# Reshaping a minibinder against cytidylate kinase

A methionine near the end of a target helix stood out at this site, its flexible, greasy side chain lying where two binder helices met. The target was cytidylate kinase from Pyrobaculum arsenaticum, and the binder was a 73-residue helical miniprotein.

Target sequence: MVVVAVSGQPGSGKTTIAREIARVLKVPLVSSGTLFREMATKMGIDFLEFHKYAESNPEIDKSVDTAAVERAKAGNVVLEGHLTAWVVRPYADVCIYLKASPEVRARRVALRDGKSLEEAYREVTEREELNRRRYLAIYGIDIKDLSIFDLVVDTSFLSVNDAVRISVDFTCTTLSFKYSKKVC

Starting binder: SKFKSMSPEEQKAFFAFIAGFVAAYIANGGKSKSESKKDLFDYIKSKFKKFLPDVDRNDPEEFIDSAKDVLHN

Every structure and every effect on binding described here was computed, not measured.

Binder helix 1 lay across that methionine, M43, and its hydrophobic neighbours, while helix 3 met target K42, M43 and G44. Each variant was made from the parent, meaning the best design so far. Swaps always refer to binder residues.

## 1. A27M

A27, in helix 1, only grazed target V30, L35, A67 and R71. Once A27M was made, the binder was predicted to grip about as tightly as the parent. Methionine settled against all of these plus A68, with a backbone hydrogen bond to R71, but binder A19 lost target M43. Gains and losses may have cancelled, and alanine stayed.

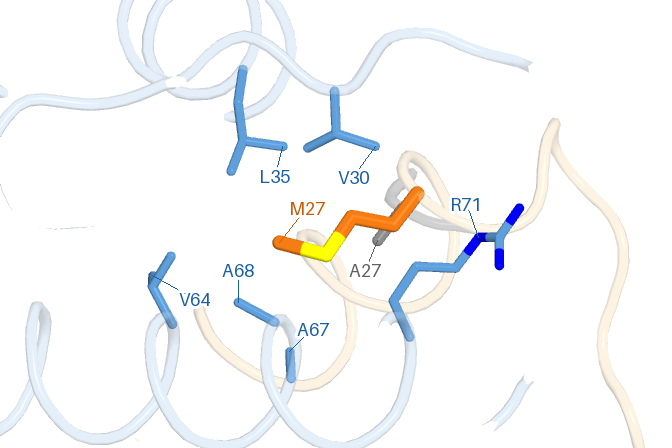
A27M, with the old side chain gray, the new one orange, and target V30, L35, A67 and R71 blue. These views use one predicted model apiece and draw its polar contacts as dashes; the text follows the consensus of the predictions, so the two can differ.

## 2. A19V

A19, midway along helix 1, rested on target M43. A19V pushed predicted binding essentially nowhere. Valine also reached target F50 and I60, so there seemed to be room, though its poorer fit to helical geometry may have offset the added packing. The parent stood.

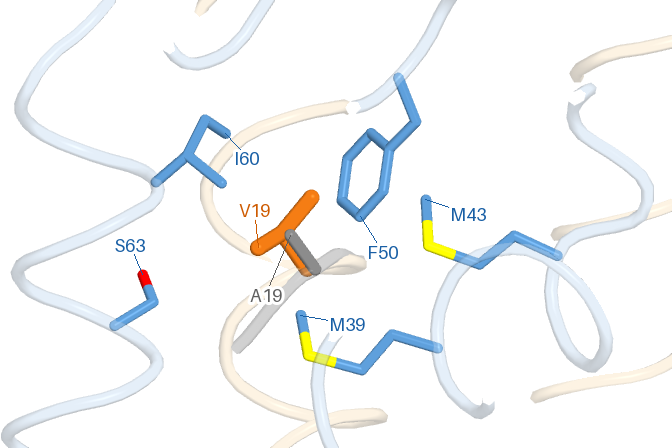
A19V beside target M43, F50 and I60.

## 3. V22Q

V22, in helix 1, nestled against target M39, K42 and M43. The V22Q variant was predicted to bind far worse and was dropped. No reliable bound arrangement emerged. Probably the polar amide lacked hydrogen-bond partners between the methionines, where valine had needed none.

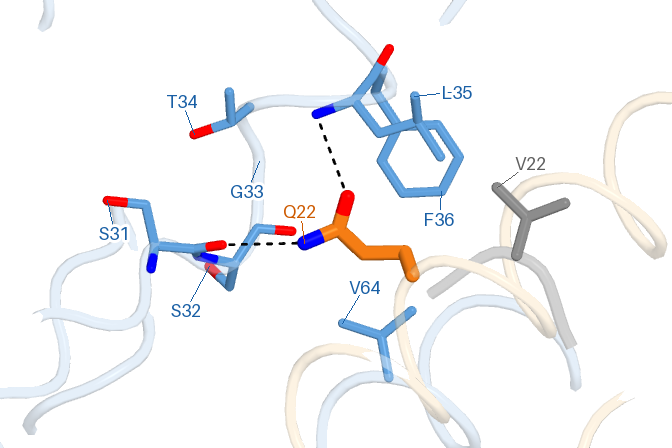
V22Q, drawn with target S31, T34, L35 and F36.

## 4. K68Q

K68, in helix 3, lay against target M43 and G44. With K68Q, the modelled binder ranked alongside the parent. Glutamine preserved that packing and hydrogen-bonded to the backbone of target K42. An exposed bond largely replaces one to water, which may explain the lack of gain. Lysine stayed.

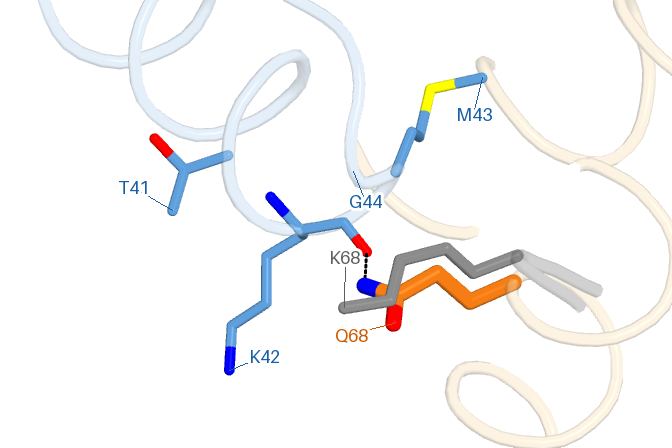
K68Q next to target K42, M43 and G44.

## 5. I26Q

I26, in helix 1, pressed against target L35, E38 and M39. Judged against the parent, the I26Q variant's predicted hold was far looser, and it was discarded. The binder could not be placed with confidence. As at position 22, a polar group probably made a poor cover for hydrophobic surface.

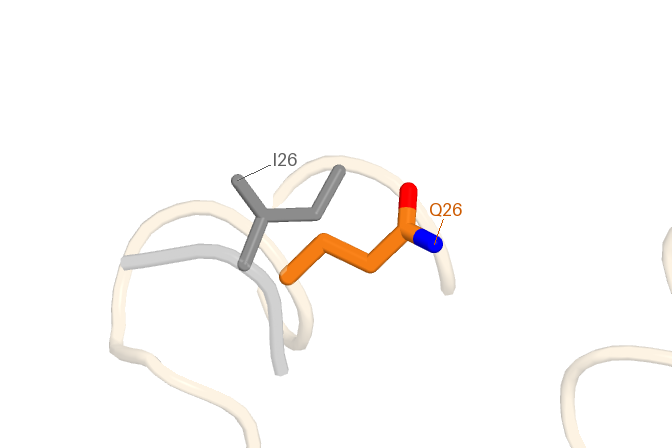
I26Q, with the old binder laid onto the new pose and no target residue close enough to draw.

## 6. N28F

N28, at the end of helix 1, just brushed target R71. Once N28F was made, the binder was expected to grip slightly more tightly than the parent. The ring lay on target E70, R71 and A74. Glutamate and arginine have nonpolar stems beneath their charged tips, and these plausibly formed a shelf with the alanine. This variant became the parent.

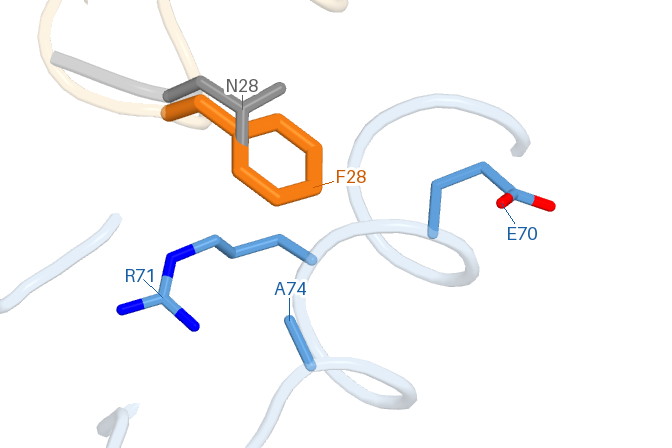
N28F with target E70, R71 and A74.

## 7. A24G

A24, in helix 1, made only glancing contact with target A67. A24G pushed predicted binding sharply downward, leaving no trustworthy pose. So slight a contact hardly explained the loss. More likely, flexible glycine weakened the helix carrying the main binding face. Alanine was retained.

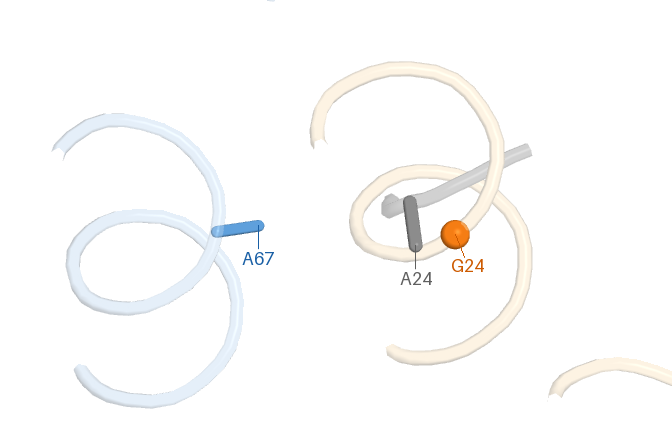
A24G near target A67.

## 8. M6L/K37Q/D65N

M6 sat in a loop, K37 in helix 2 and D65 in helix 3, none in lasting contact with the target. The M6L/K37Q/D65N variant was predicted to bind better, and all three swaps were carried forward. The new residues made no steady contacts either, so the interface did not explain the gain, and no single swap could be credited.

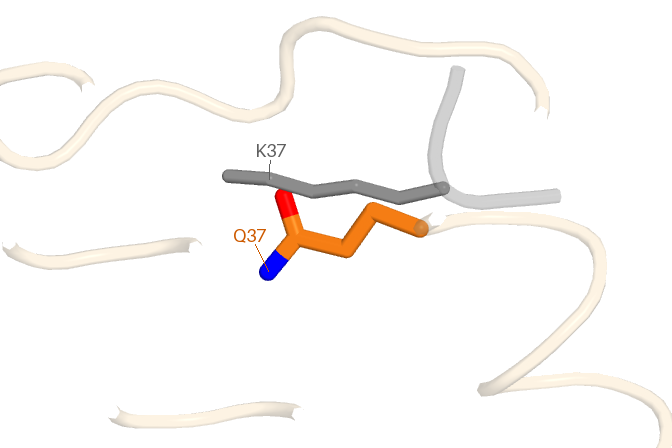
K37Q, with no target residue close enough to draw.

## 9. F15I/G20A/A27F

Along helix 1, F15 lay among target M43, I45, F50, Y53 and I60, and G20 skimmed target S63. A27 now rested on target A67, with a backbone hydrogen bond to R71. With F15I/G20A/A27F, the modelled binder ranked below the parent, which stayed.

F27 reached widely, as far as target V64 and L79, but I15 kept only Y53, and binder H72 lost its bonds to the target backbone. Bulk at one end of the helix may have shifted the whole binder, although the swaps' effects could not be separated.

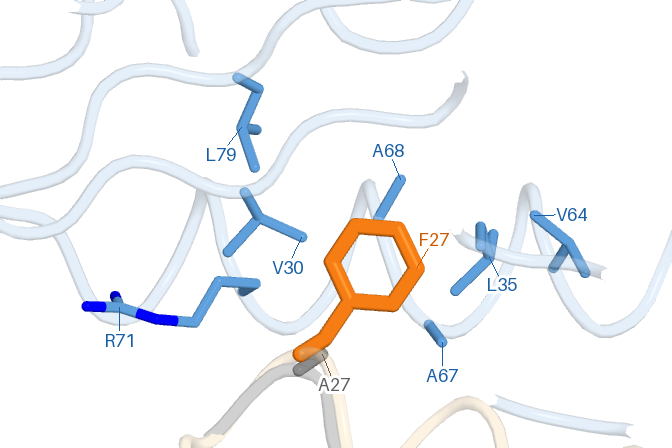
A27F among target V30, L35, V64, A67, R71 and L79.

## 10. A24Y/A27F/Q37F

A24 grazed target A67, A27 met target A67 and R71, and Q37 had no regular partner. Judged against the parent, the A24Y/A27F/Q37F variant's computed hold was far looser, and it was set aside.

Y24 covered target T66, A67 and E70, F27 extended to target V30, L35 and A68, and F37 found no steady contact. Binder A23 lost target S63, and binder K68 lost target G44. Neighbouring rings may have crowded the helix out of its preferred seat.

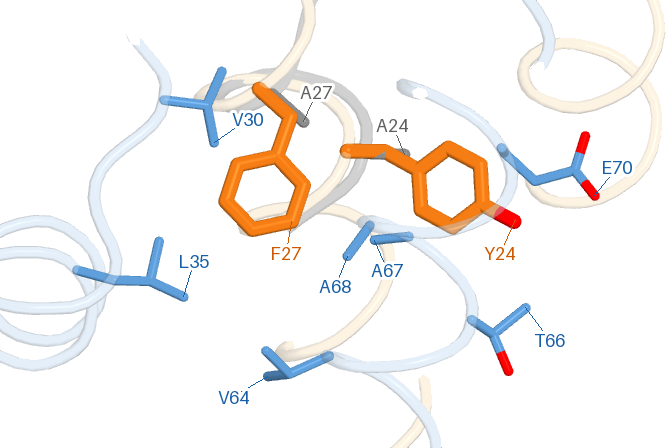
A27F and A24Y with target V30, L35, T66, A67 and E70.

## 11. A16H

A16, in helix 1, lightly touched target E59 and S63. Once A16H was made, the binder was predicted to grip about as tightly as the parent. Histidine leaned on target Y53 and E59 and hydrogen-bonded to Y53. These contacts perhaps only repaid the cost of stripping water from polar groups. The swap was not kept.

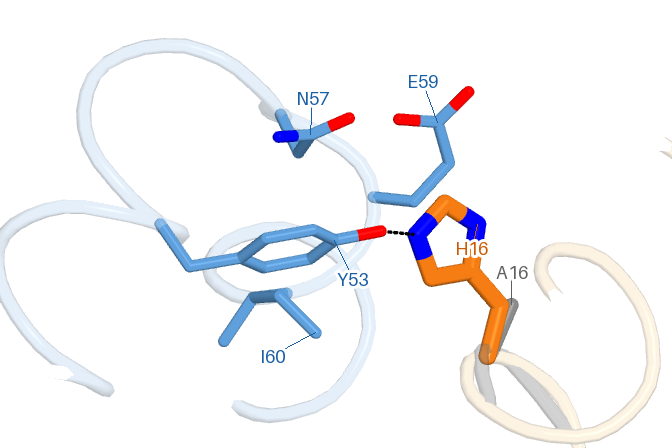
A16H beside target Y53, N57, E59 and I60.

## 12. F15I

F15 occupied the patch formed by target M43, I45, F50, Y53 and I60. On its own, F15I pushed predicted binding basically nowhere. Isoleucine held only I60, but binder K12 gained target N57 and binder A19 gained target I60. This resettling may have compensated for the missing ring. The parent kept phenylalanine.

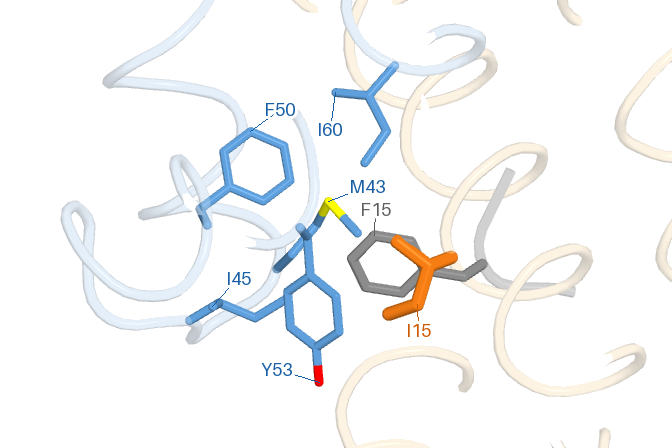
F15I among target M43, I45, F50, Y53 and I60.

## 13. A27F

A27 sat on target A67 and made its backbone hydrogen bond to R71. The A27F variant was predicted to bind slightly worse and was not kept. The ring added target V30, L35 and A68, while binder A23 traded target S63 for V64. Fitting a rigid ring apparently nudged the helix, whereas flexible methionine had been tolerated earlier.

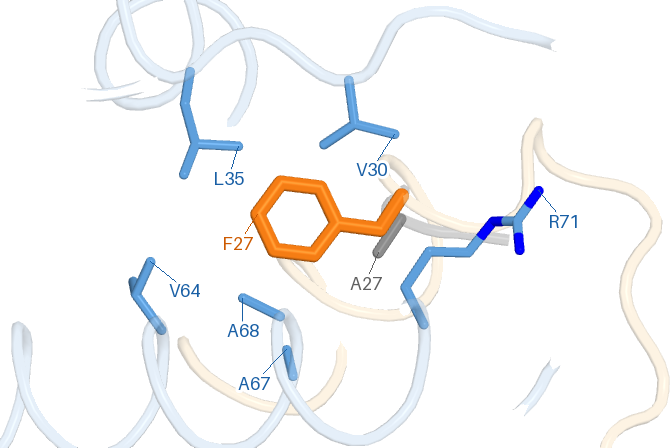
A27F with target V30, L35, V64, A67, A68 and R71.

## 14. Y43K

Binder Y43, in helix 2, had no persistent contact with the target. With Y43K, the modelled binder ranked above the parent and replaced it. Lysine made no steady contact either, so the interface offered no explanation. An effect on the binder's fold or surface charge was possible but untested.

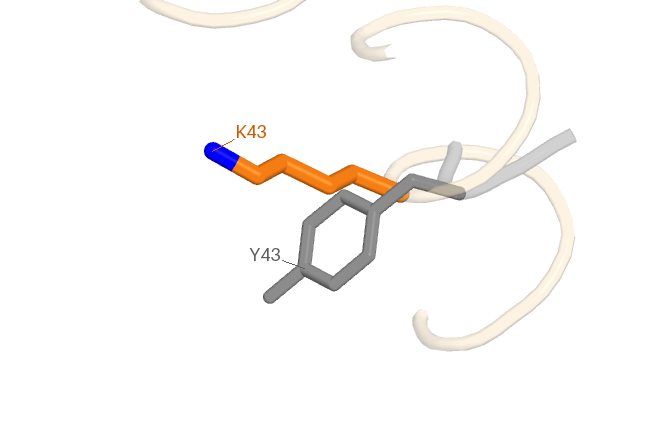
Y43K, with no target residue near enough to show.

## 15. F15I

In the new parent, F15 still touched target M43, I45, F50, Y53 and I60. Judged against that parent, the F15I variant's predicted hold was neither firmer nor looser. Isoleucine retained M43, Y53 and I60, and binder K12 again picked up target N57. A smaller hydrophobic residue seemed sufficient, but the parent was unchanged.

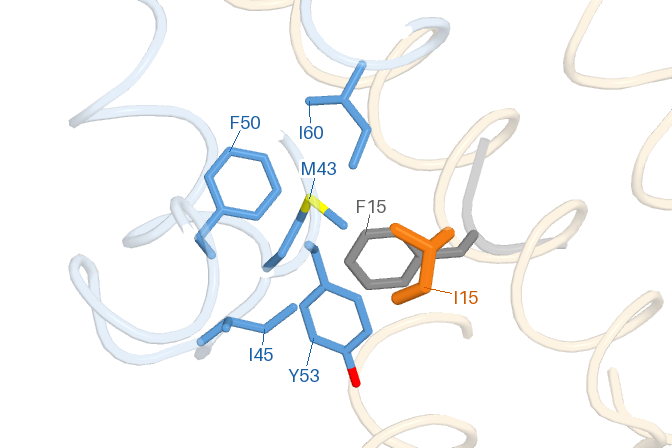
F15I shown with target M43, I45, F50, Y53 and I60.

## 16. A23V/A27Y/F28W

In helix 1, A23 rested on target M39 and S63, A27 met target A67 and R71, and F28 covered target E70, R71 and A74. Once A23V/A27Y/F28W was made, the binder was expected to grip far more loosely than the parent.

V23 contacted target L35, M39 and V64, Y27 reached as far as target L79, and W28 occupied the same shelf as before. Further back, binder F15 and A19 both lost target M43, and F15 also lost I60. The combined bulk probably levered that end of the helix away. None of the swaps was kept.

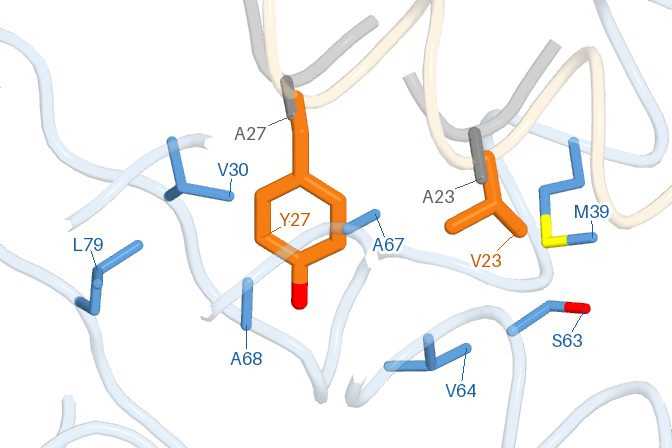
A27Y and A23V with target V30, M39, S63, V64, A67 and L79.

## 17. F15I/F28G/H72N

F15 filled the patch around target F50, F28 lay on target E70, R71 and A74, and H72, in helix 3, hydrogen-bonded to the backbone of target M43 and G44. F15I/F28G/H72N pushed predicted binding downward, and the parent stood.

I15 held only target Y53, G28 and N72 scarcely reached the target, and binder S34 and S36 lost hydrogen bonds to target E70. Because F15I alone had been neutral, losing the ring at 28, the histidine's bonds or both was the likelier cause.

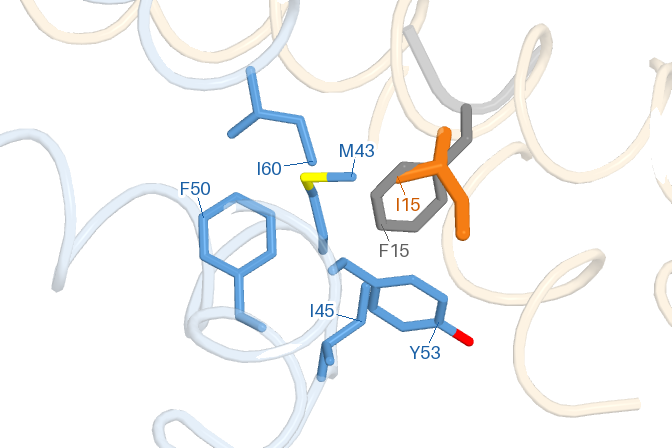
F15I beside target M43, I45, F50, Y53 and I60.

## 18. A19Y/G20P/I26W

In helix 1, A19 touched target M43, G20 skimmed target S63, and I26 covered target L35, E38 and M39. The A19Y/G20P/I26W variant was predicted to bind far worse and was dropped. No dependable complex emerged. Proline could have broken the helix, and either large ring could have overfilled its space, but no cause was isolated.

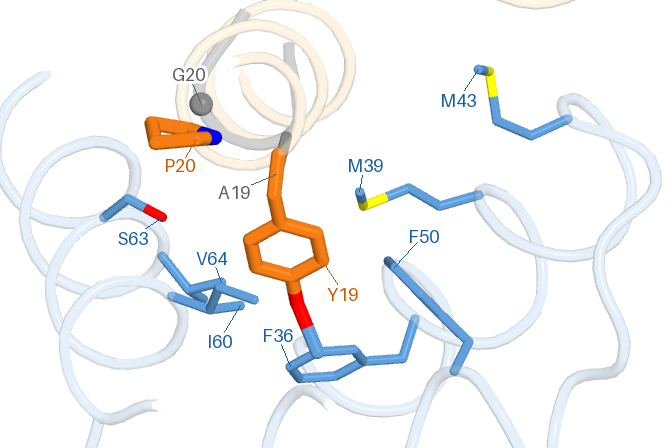
A19Y and G20P, drawn with target M39, M43, F50, I60 and S63.

## The resulting design and what the target wanted

The best design was variant 14, carrying M6L/N28F/K37Q/Y43K/D65N. It was predicted to bind far better than the start, with a confidently modelled interface, although F28 was the only new residue in steady contact with the target.

Final binder: SKFKSLSPEEQKAFFAFIAGFVAAYIAFGGKSKSESQKDLFDKIKSKFKKFLPDVDRNDPEEFINSAKDVLHN

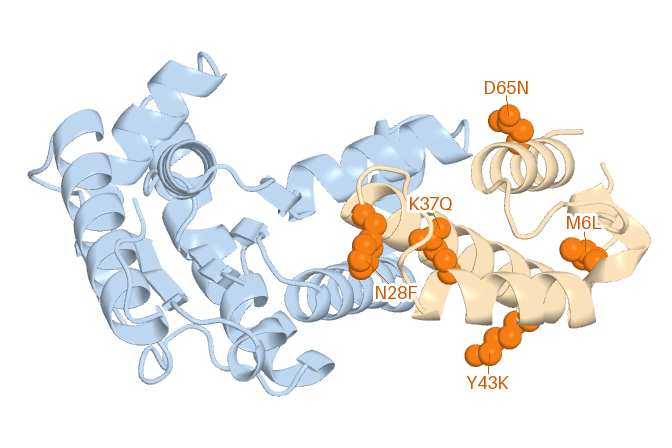
The final complex, with the target pale blue, the binder pale orange and side chains that differ from the start as orange spheres.

The predictions favored an intact helix 1 with a hydrophobic face. V22 and I26 covered the surface around target M39, and neither tolerated glutamine. Position 15 accepted phenylalanine or isoleucine, position 19 accepted alanine or valine, and phenylalanine at 28 helped slightly on the shelf of target E70, R71 and A74. Nothing tried improved on alanine at 23, 24 or 27.

Polar contacts framed this face. Binder E61 formed a salt bridge with target K42, binder H72 bonded to the backbone of target M43 and G44, and binder S34 and S36 bonded to target E70, though none of these binder residues was tested alone.

The predictions argued against glycine at 24, a ring at 27, and several enlarged side chains together along helix 1. Extra contacts often brought no computed benefit, while the clearest gains came from swaps with no steady target contact, so positions outside the interface also deserved attention.